# Shaping a nanobody interface against UPF0237 protein CME06_16130

An aspartate near the end of a helix presents both a negative charge and a stretch of accessible backbone to a nanobody. It belongs to the target, UPF0237 protein CME06_16130 from the FCB group, of which the sequence here may be one domain.

Target: MSHRVIITALGRNAPGIASGVTGALADVGADILDMSQTLLGDFFTMIIVADLSTATIDFGMVQEHLADRGVELGVRIVAQHEDVFRYMHRI

Starting nanobody: QVKLEESGGGLVQAGGSLRLSCAASGRTSSIASVGWFRQTPGKERELVAAIIFRGDIPHYADSVKGRFTISRDNAKSTVYLQMNSLKPEDTAVYYCAAYDGYTKQKYWGPGTQVTVSS

The two are predicted to dock like this:
Amino acid sequence: MSHRVIITALGRNAPGIASGVTGALADVGADILDMSQTLLGDFFTMIIVADLSTATIDFGMVQEHLADRGVELGVRIVAQHEDVFRYMHRI
Amino acid sequence: QVKLEESGGGLVQAGGSLRLSCAASGRTSSIASVGWFRQTPGKERELVAAIIFRGDIPHYADSVKGRFTISRDNAKSTVYLQMNSLKPEDTAVYYCAAYDGYTKQKYWGPGTQVTVSS
Repeated sequence: MSHRVIITALGRNAPGIASGVTGALADVGADILDMSQTLLGDFFTMIIVADLSTATIDFGMVQEHLADRGVELGVRIVAQHEDVFRYMHRI
Repeated sequence: QVKLEESGGGLVQAGGSLRLSCAASGRTSSIASVGWFRQTPGKERELVAAIIFRGDIPHYADSVKGRFTISRDNAKSTVYLQMNSLKPEDTAVYYCAAYDGYTKQKYWGPGTQVTVSS
């Protein structure tokens, strides 16, 4: 099974969102492999590819942790396994 | 550079309690999180609980929510797993793992056996 996850963050732009999301990943031992962010009008958008092999939490706890952190940051953060992400977007 | 050692395992009756300790030594100042994992023969290690040091934020597997509590004592560089209302299915070798934000590596302890008799 892949240890890679795709993390998406979407919400109204505000200072500190990018550092908040990446810091939450570092806290749990997730290794950021690639990331892209952009501003679409007033909205912050971000996609991160991360590897969980060094993480101290599993995928379910990563989703819970990031969702909670998203509430604090004012953005919606969703994590998906890379395999599920590729399958769902293949068409 | 980080060494972990679990203690507190043993034999206990169903419904009983145990408290596991994960003592860290060496360069511990950059540890960012600790997780407790367990493994039964023939299965992969599964995460039981974790604590994120920034904010002391705990996370639990569904199978242990309400029964187990993770905590830490920063002064002693020790993370605890209080296990209450133990069931025979909690029988496993319990391992702690620490993520070091400086080395960017996960370190494992040697494990401690927990056996819950019916």

All structures and outcomes are computational predictions, not measurements. Residues are numbered sequentially along each chain, without an antibody scheme.

In the starting model, the aspartate, D27, meets the binder's CDR1 and CDR2. CDR2 also covers a target helix bearing M61, E64 and H65, while CDR3 and the framework lie along the target loop from S53 to I57. Each trial is compared with the best design so far, called the parent sequence.

## 1. H59T + K104S

H59T + K104S is predicted to be very harmful. In the parent sequence, H59 rests against target M61, E64 and H65 and hydrogen-bonds to E64 and H65, whereas K104 only grazes target T54. The variant has no reliable docked structure. Threonine may be too short to replace the histidine ring, although the changes are not tested separately.

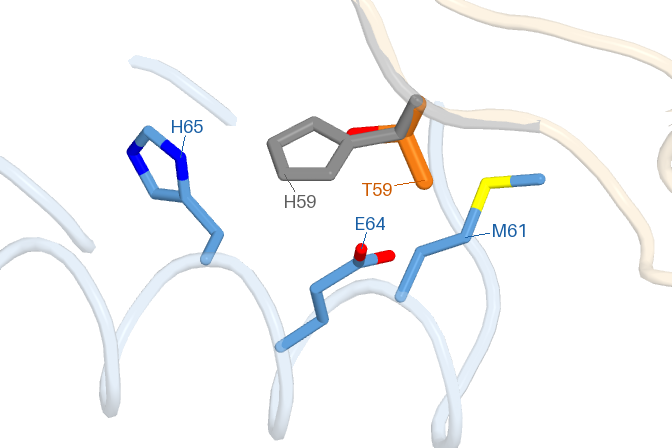
H59T overlaid on the parent pose, with the old side chain in gray, the new in orange, and target M61, E64 and H65 in blue. Each close-up shows one of several predicted models, with close polar atoms joined by dashes; the text goes by what most predictions agree on, which may be fewer bonds.

## 2. P58T + Y102R

P58T + Y102R is predicted to be harmless, with no gain either. Neither position holds a lasting contact with the target before or after, and binder L47 loses its packing against target T56 at no apparent cost. The parent sequence is retained.

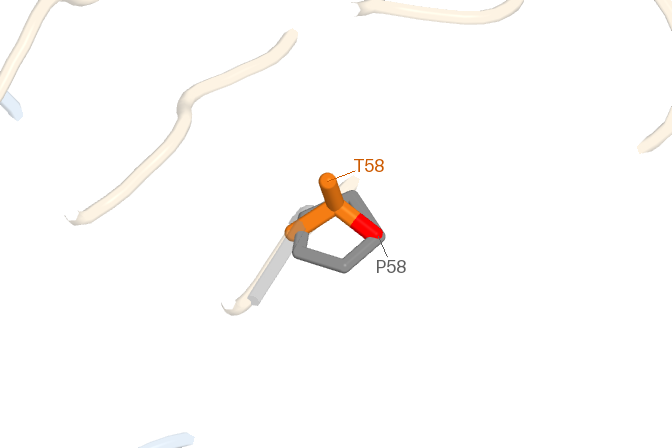
P58T, with no target residue near enough to draw.

## 3. P58T + T103S

With P58T + T103S, affinity is expected to stay about the same. Neither the old nor the new side chains engage the target consistently, which probably explains the tolerance. The changes are not carried forward.

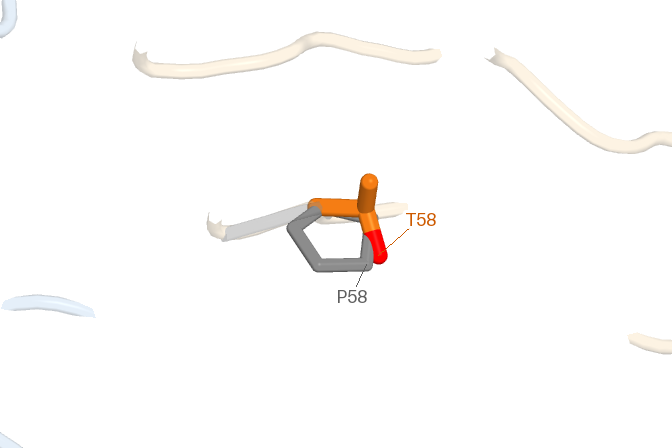
A close-up of P58T, with no target residue in range.

## 4. V34L + A97V

V34L + A97V is predicted to destabilize the complex severely. Binder V34 and A97 each just brush target T56, and with both enlarged the nanobody cannot be placed with confidence. The added bulk may crowd T56 or disturb the nanobody's own packing; a light contact need not mean spare room.

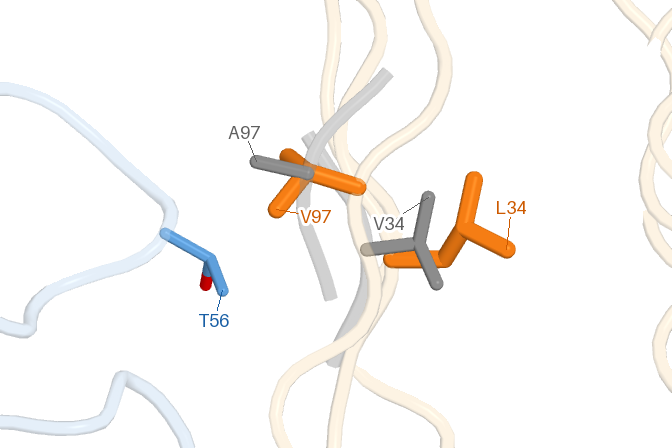
V34L and A97V beside target T56.

## 5. A32R + I57V

A32R + I57V is expected to enhance affinity, and the variant becomes the parent sequence. Where alanine simply lay against target D27, R32 forms a salt bridge with it and also reaches target A26. Binder V57 packs against target H65, which the isoleucine hardly met, while binder L47 leaves target T56. Pairing a long, positive side chain with the aspartate is a plausible source of the gain, but the valine may contribute.

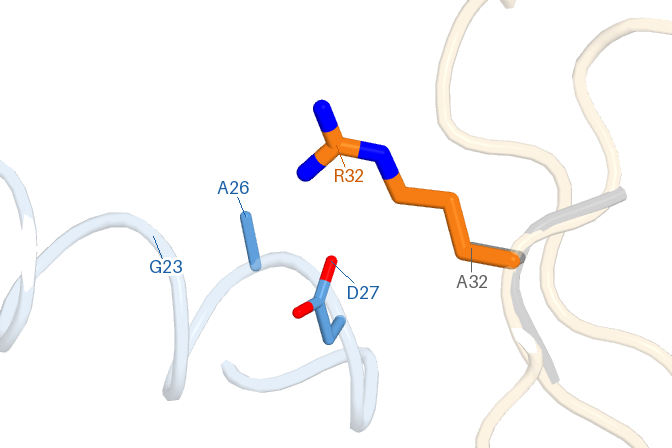
A32R with target G23, A26 and D27.

## 6. S33R + A97S

S33R + A97S is expected to reduce affinity sharply. Binder S33 hydrogen-bonds to target T56 and the backbone of target D27, and A97 sits at the fringe of T56. No dependable pose emerges for the variant. Arginine is probably too large for the space that serine bridges, though a polar group at position 97 could also be costly.

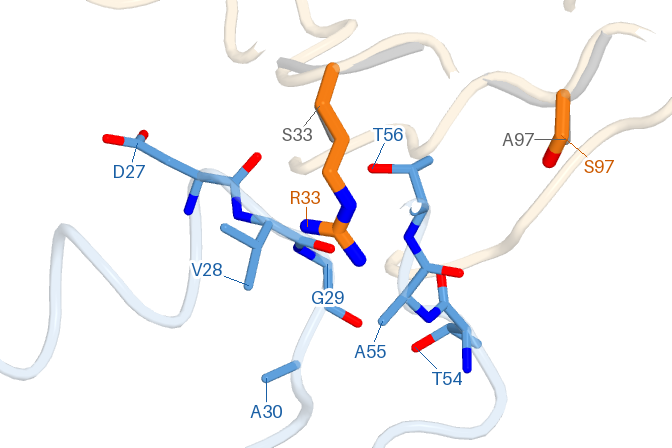
S33R and A97S overlaid on the parent pose, with target D27, V28, G29, A30, T54, A55 and T56.

## 7. R54W + Y99W

R54W + Y99W is predicted to be highly harmful. In the parent sequence, R54 forms a salt bridge with target D27, and Y99 lies over target G29 and T54. Tryptophan removes the charge at the first position and widens the ring at the second. Either could matter, and the variant's placement is too uncertain to distinguish them.

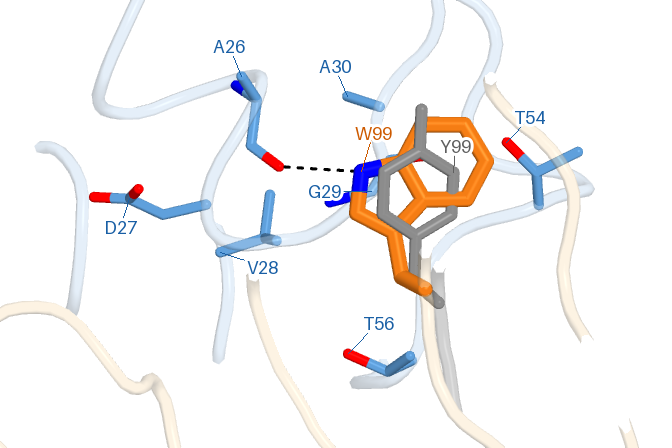
Y99W among target A26, D27, V28, G29, A30, T54 and T56.

## 8. R32K + Y99L

Together, R32K + Y99L are predicted to destabilize the complex greatly. K32 still touches target D27 but loses the salt bridge and the contact with A26. L99 keeps target G29 and exchanges T54 for V28. Elsewhere, binder V57 parts from target H65, and K106 loses its hydrogen bond to the target S53 backbone. Positive charge alone does not preserve arginine's contacts here, and leucine may cover the target loops less well than a flat ring.

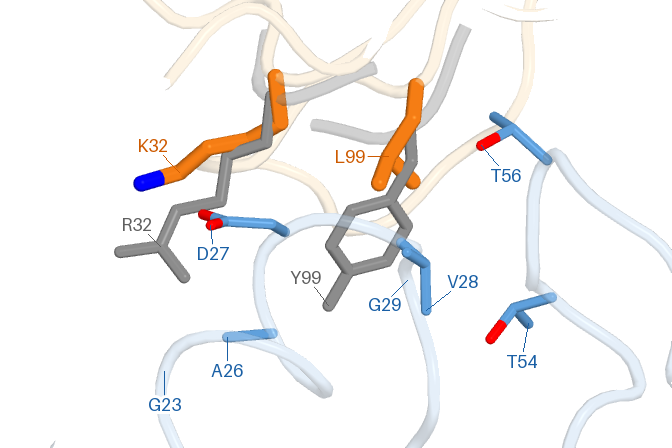
R32K and Y99L with target G23, A26, D27, V28, G29, T54 and T56.

## 9. R32I + H59T

A large reduction in affinity is expected from R32I + H59T. Isoleucine cannot reproduce the salt bridge from R32 to target D27, and threonine lacks the ring that H59 lays across target M61, E64 and H65. As in trial 1, a variant containing H59T has no trustworthy pose, which casts suspicion on that change without isolating it.

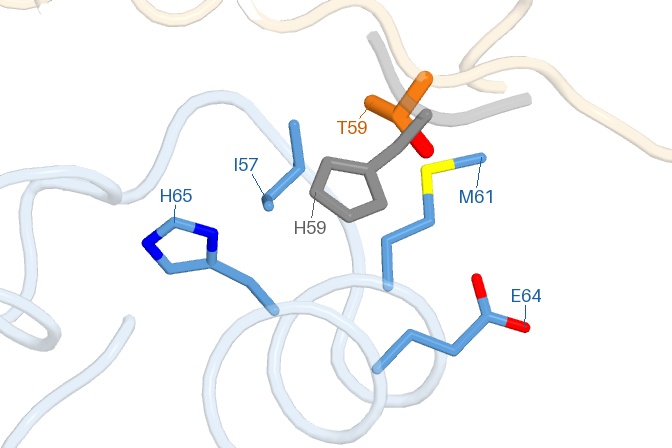
H59T facing target I57, M61, E64 and H65.

## 10. V34E + D56G

V34E + D56G is predicted to be very harmful. Binder position 34 still only skims target T56, and binder position 56 has no stable contact in either form. V57 loses its packing against target H65, but the contacts hardly explain so large an effect. A partly buried glutamate or a more flexible CDR2 might be responsible.

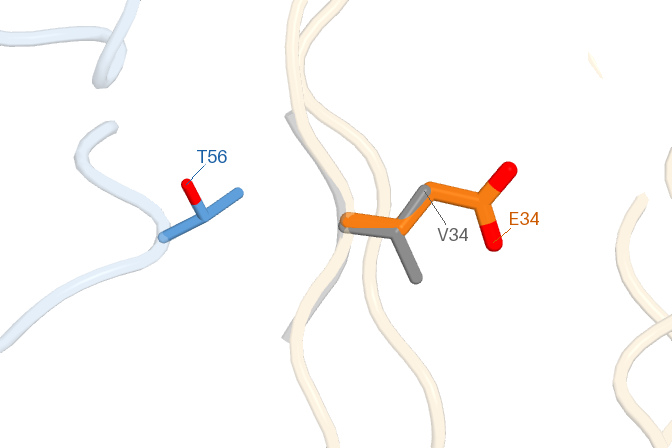
V34E near target T56.

## 11. S33N + P58T

S33N + P58T is predicted to stabilize the complex, and both changes are carried forward. Like serine, N33 hydrogen-bonds to target T56 and the D27 backbone, while binder T58 stays off the interface. Binder H59 gains contact with target I57 but loses its hydrogen bond to E64; R32 leaves target A26, and L47 leaves target D58. These shifts do not clearly explain the gain. Because earlier variants with P58T are neutral, asparagine is the likelier contributor.

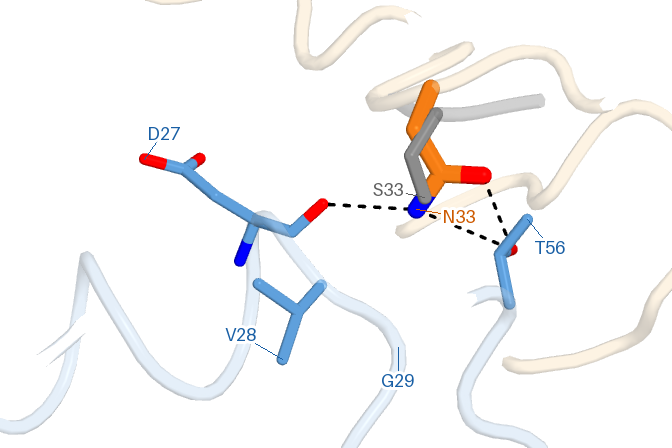
S33N with target D27, V28, G29 and T56.

## 12. R32M + I52N

R32M + I52N is expected to reduce affinity drastically. Methionine gives up the charge that pairs R32 with target D27. Asparagine puts a polar amide where I52 nestles against target D27, V28 and H65, a patch that probably suits a hydrophobic side chain. The variant finds no convincing orientation, and either loss could be the cause.

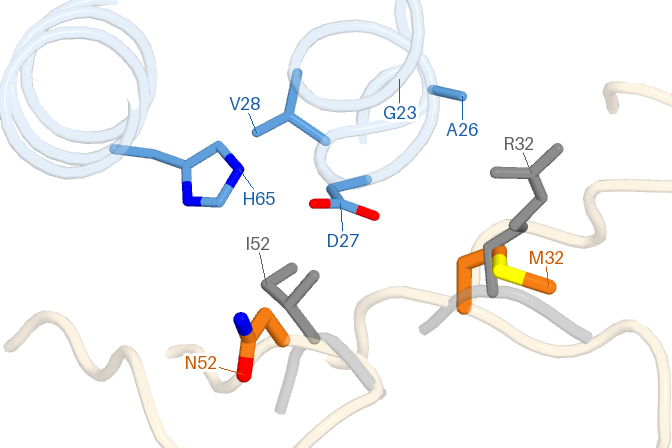
R32M and I52N with target G23, A26, D27, V28 and H65.

## 13. N33I + Y99W

Strong destabilization of the complex is predicted for N33I + Y99W. An isoleucine side chain cannot make the hydrogen bonds that N33 offers target T56 and the D27 backbone, and tryptophan may be too broad for the place of Y99 against target G29. The docking is unreliable, as with Y99W in trial 7, but in both cases another contact residue changes too.

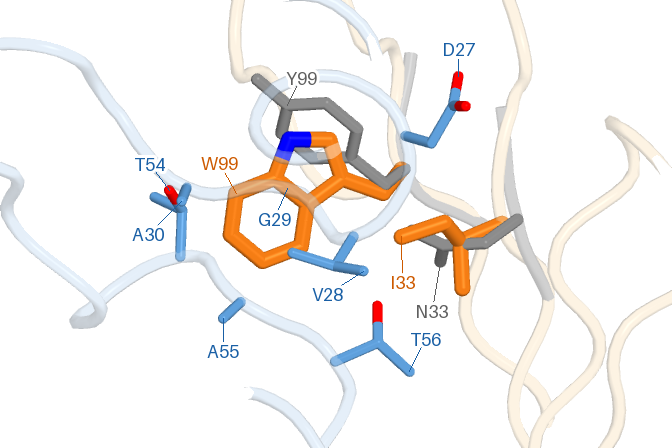
N33I and Y99W overlaid on the parent pose, with target D27, V28, G29, A30, T54, A55 and T56.

## 14. R32A + V57I

R32A + V57I, which reverses trial 5, is predicted to be highly harmful. A32 has no salt bridge and scarcely reaches target D27, whereas binder I57 keeps the contact with target H65. Binder F37 separates from target T56 and I52 from target V28, and binder R54 comes near the like charge of target R69. The pattern suggests that R32 helps to seat the whole interface, although it is not changed alone.

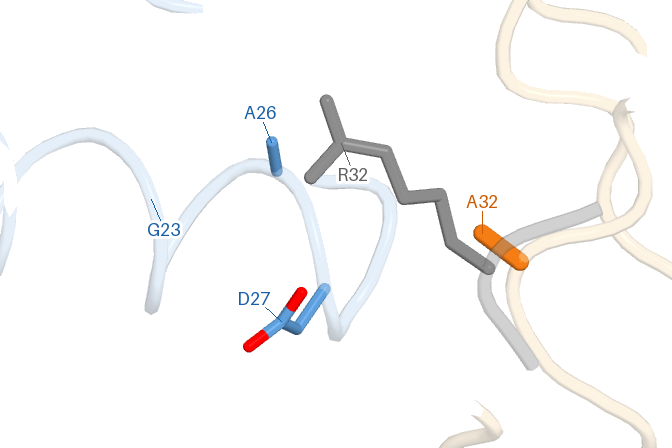
R32A opposite target G23, A26 and D27.

## 15. N33S + T103S

N33S + T103S is expected to reduce affinity. Serine keeps the hydrogen bonds to target D27 and T56, and binder position 103 remains without a persistent contact. The neighbouring shifts of trial 11 are undone, so binder H59 regains its hydrogen bond to target E64 and leaves target I57. Since T103S is tolerated in trial 3, this again points to a preference for N33 that its direct contacts do not explain.

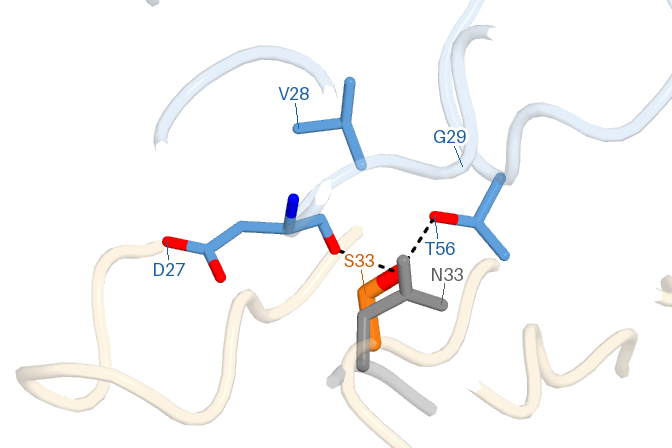
N33S with target D27, V28, G29 and T56.

## 16. R54H + H59Y

R54H + H59Y is predicted to be helpful and enters the parent sequence. Y59 preserves the packing against target I57, M61 and H65 and the hydrogen bond to H65, and extends to E64. H54 stays against target D27 without a salt bridge. Binder Y99 regains target T54, while N33 stops packing against target T56 but still hydrogen-bonds to it. The larger ring at position 59 may cover the helix better, though H54 could share the credit.

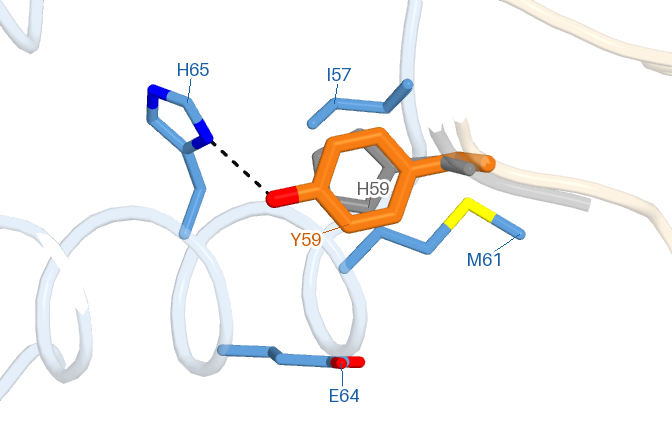
H59Y against target I57, M61, E64 and H65.

## 17. Y59Q + K106L

Y59Q + K106L is predicted to destabilize the complex severely. Glutamine removes the aromatic face that Y59 presents to the target helix. Leucine lacks the amino group of K106, a residue that rests on target T54 and hydrogen-bonds to the A55 backbone. With both regions altered, no well-defined complex is predicted, and the changes are discarded.

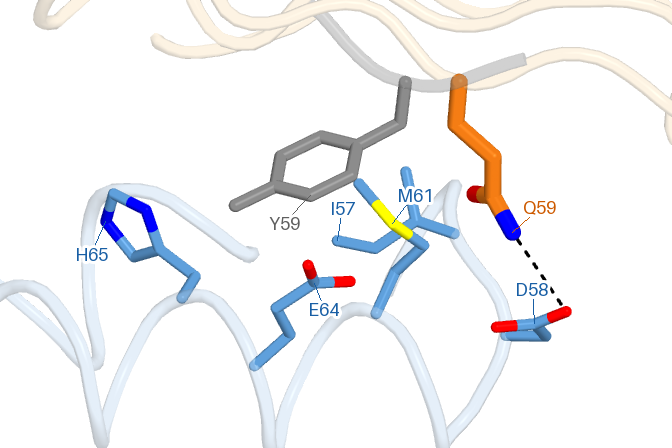
Y59Q with target I57, D58, M61, E64 and H65.

## The resulting design and the target's preferences

The best design is that of trial 16, carrying A32R + S33N + R54H + I57V + P58T + H59Y. Its interface is modelled with confidence, and its predicted binding is far better than that of the starting nanobody.

Final nanobody: QVKLEESGGGLVQAGGSLRLSCAASGRTSSIRNVGWFRQTPGKERELVAAIIFHGDVTYYADSVKGRFTISRDNAKSTVYLQMNSLKPEDTAVYYCAAYDGYTKQKYWGPGTQVTVSS

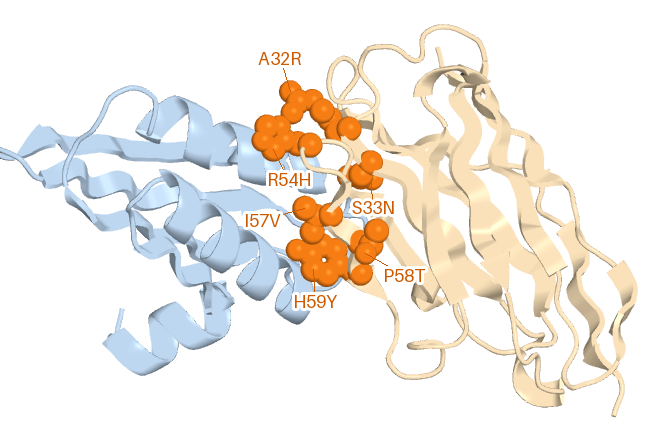
The whole final complex, with the target in pale blue, the binder in pale orange and side chains that differ from the start as orange spheres.

The predictions favor a binder that surrounds target D27, with arginine at position 32 for a salt bridge and a compact polar residue at 33, preferably asparagine, to link the D27 backbone to target T56. Binder position 54 also touches D27 but needs no salt bridge, at least alongside Y59. Against the target helix bearing M61 and H65, they favor an aromatic ring at 59 that can hydrogen-bond, supported by hydrophobic L47, I52 and V57. Binder F37, Y99 and K106 complete the interface along the target loops, supplying aromatic packing and a hydrogen bond to the backbone.

Binder positions 58, 102 and 103 tolerate the changes tried. Because all changes come in pairs, individual warnings remain inferences, but the predictions argue against replacing R32, placing a long or nonpolar residue at 33, adding bulk or polarity at 34 and 97, making 52 polar, removing the ring at 59, or exchanging Y99 for tryptophan or leucine.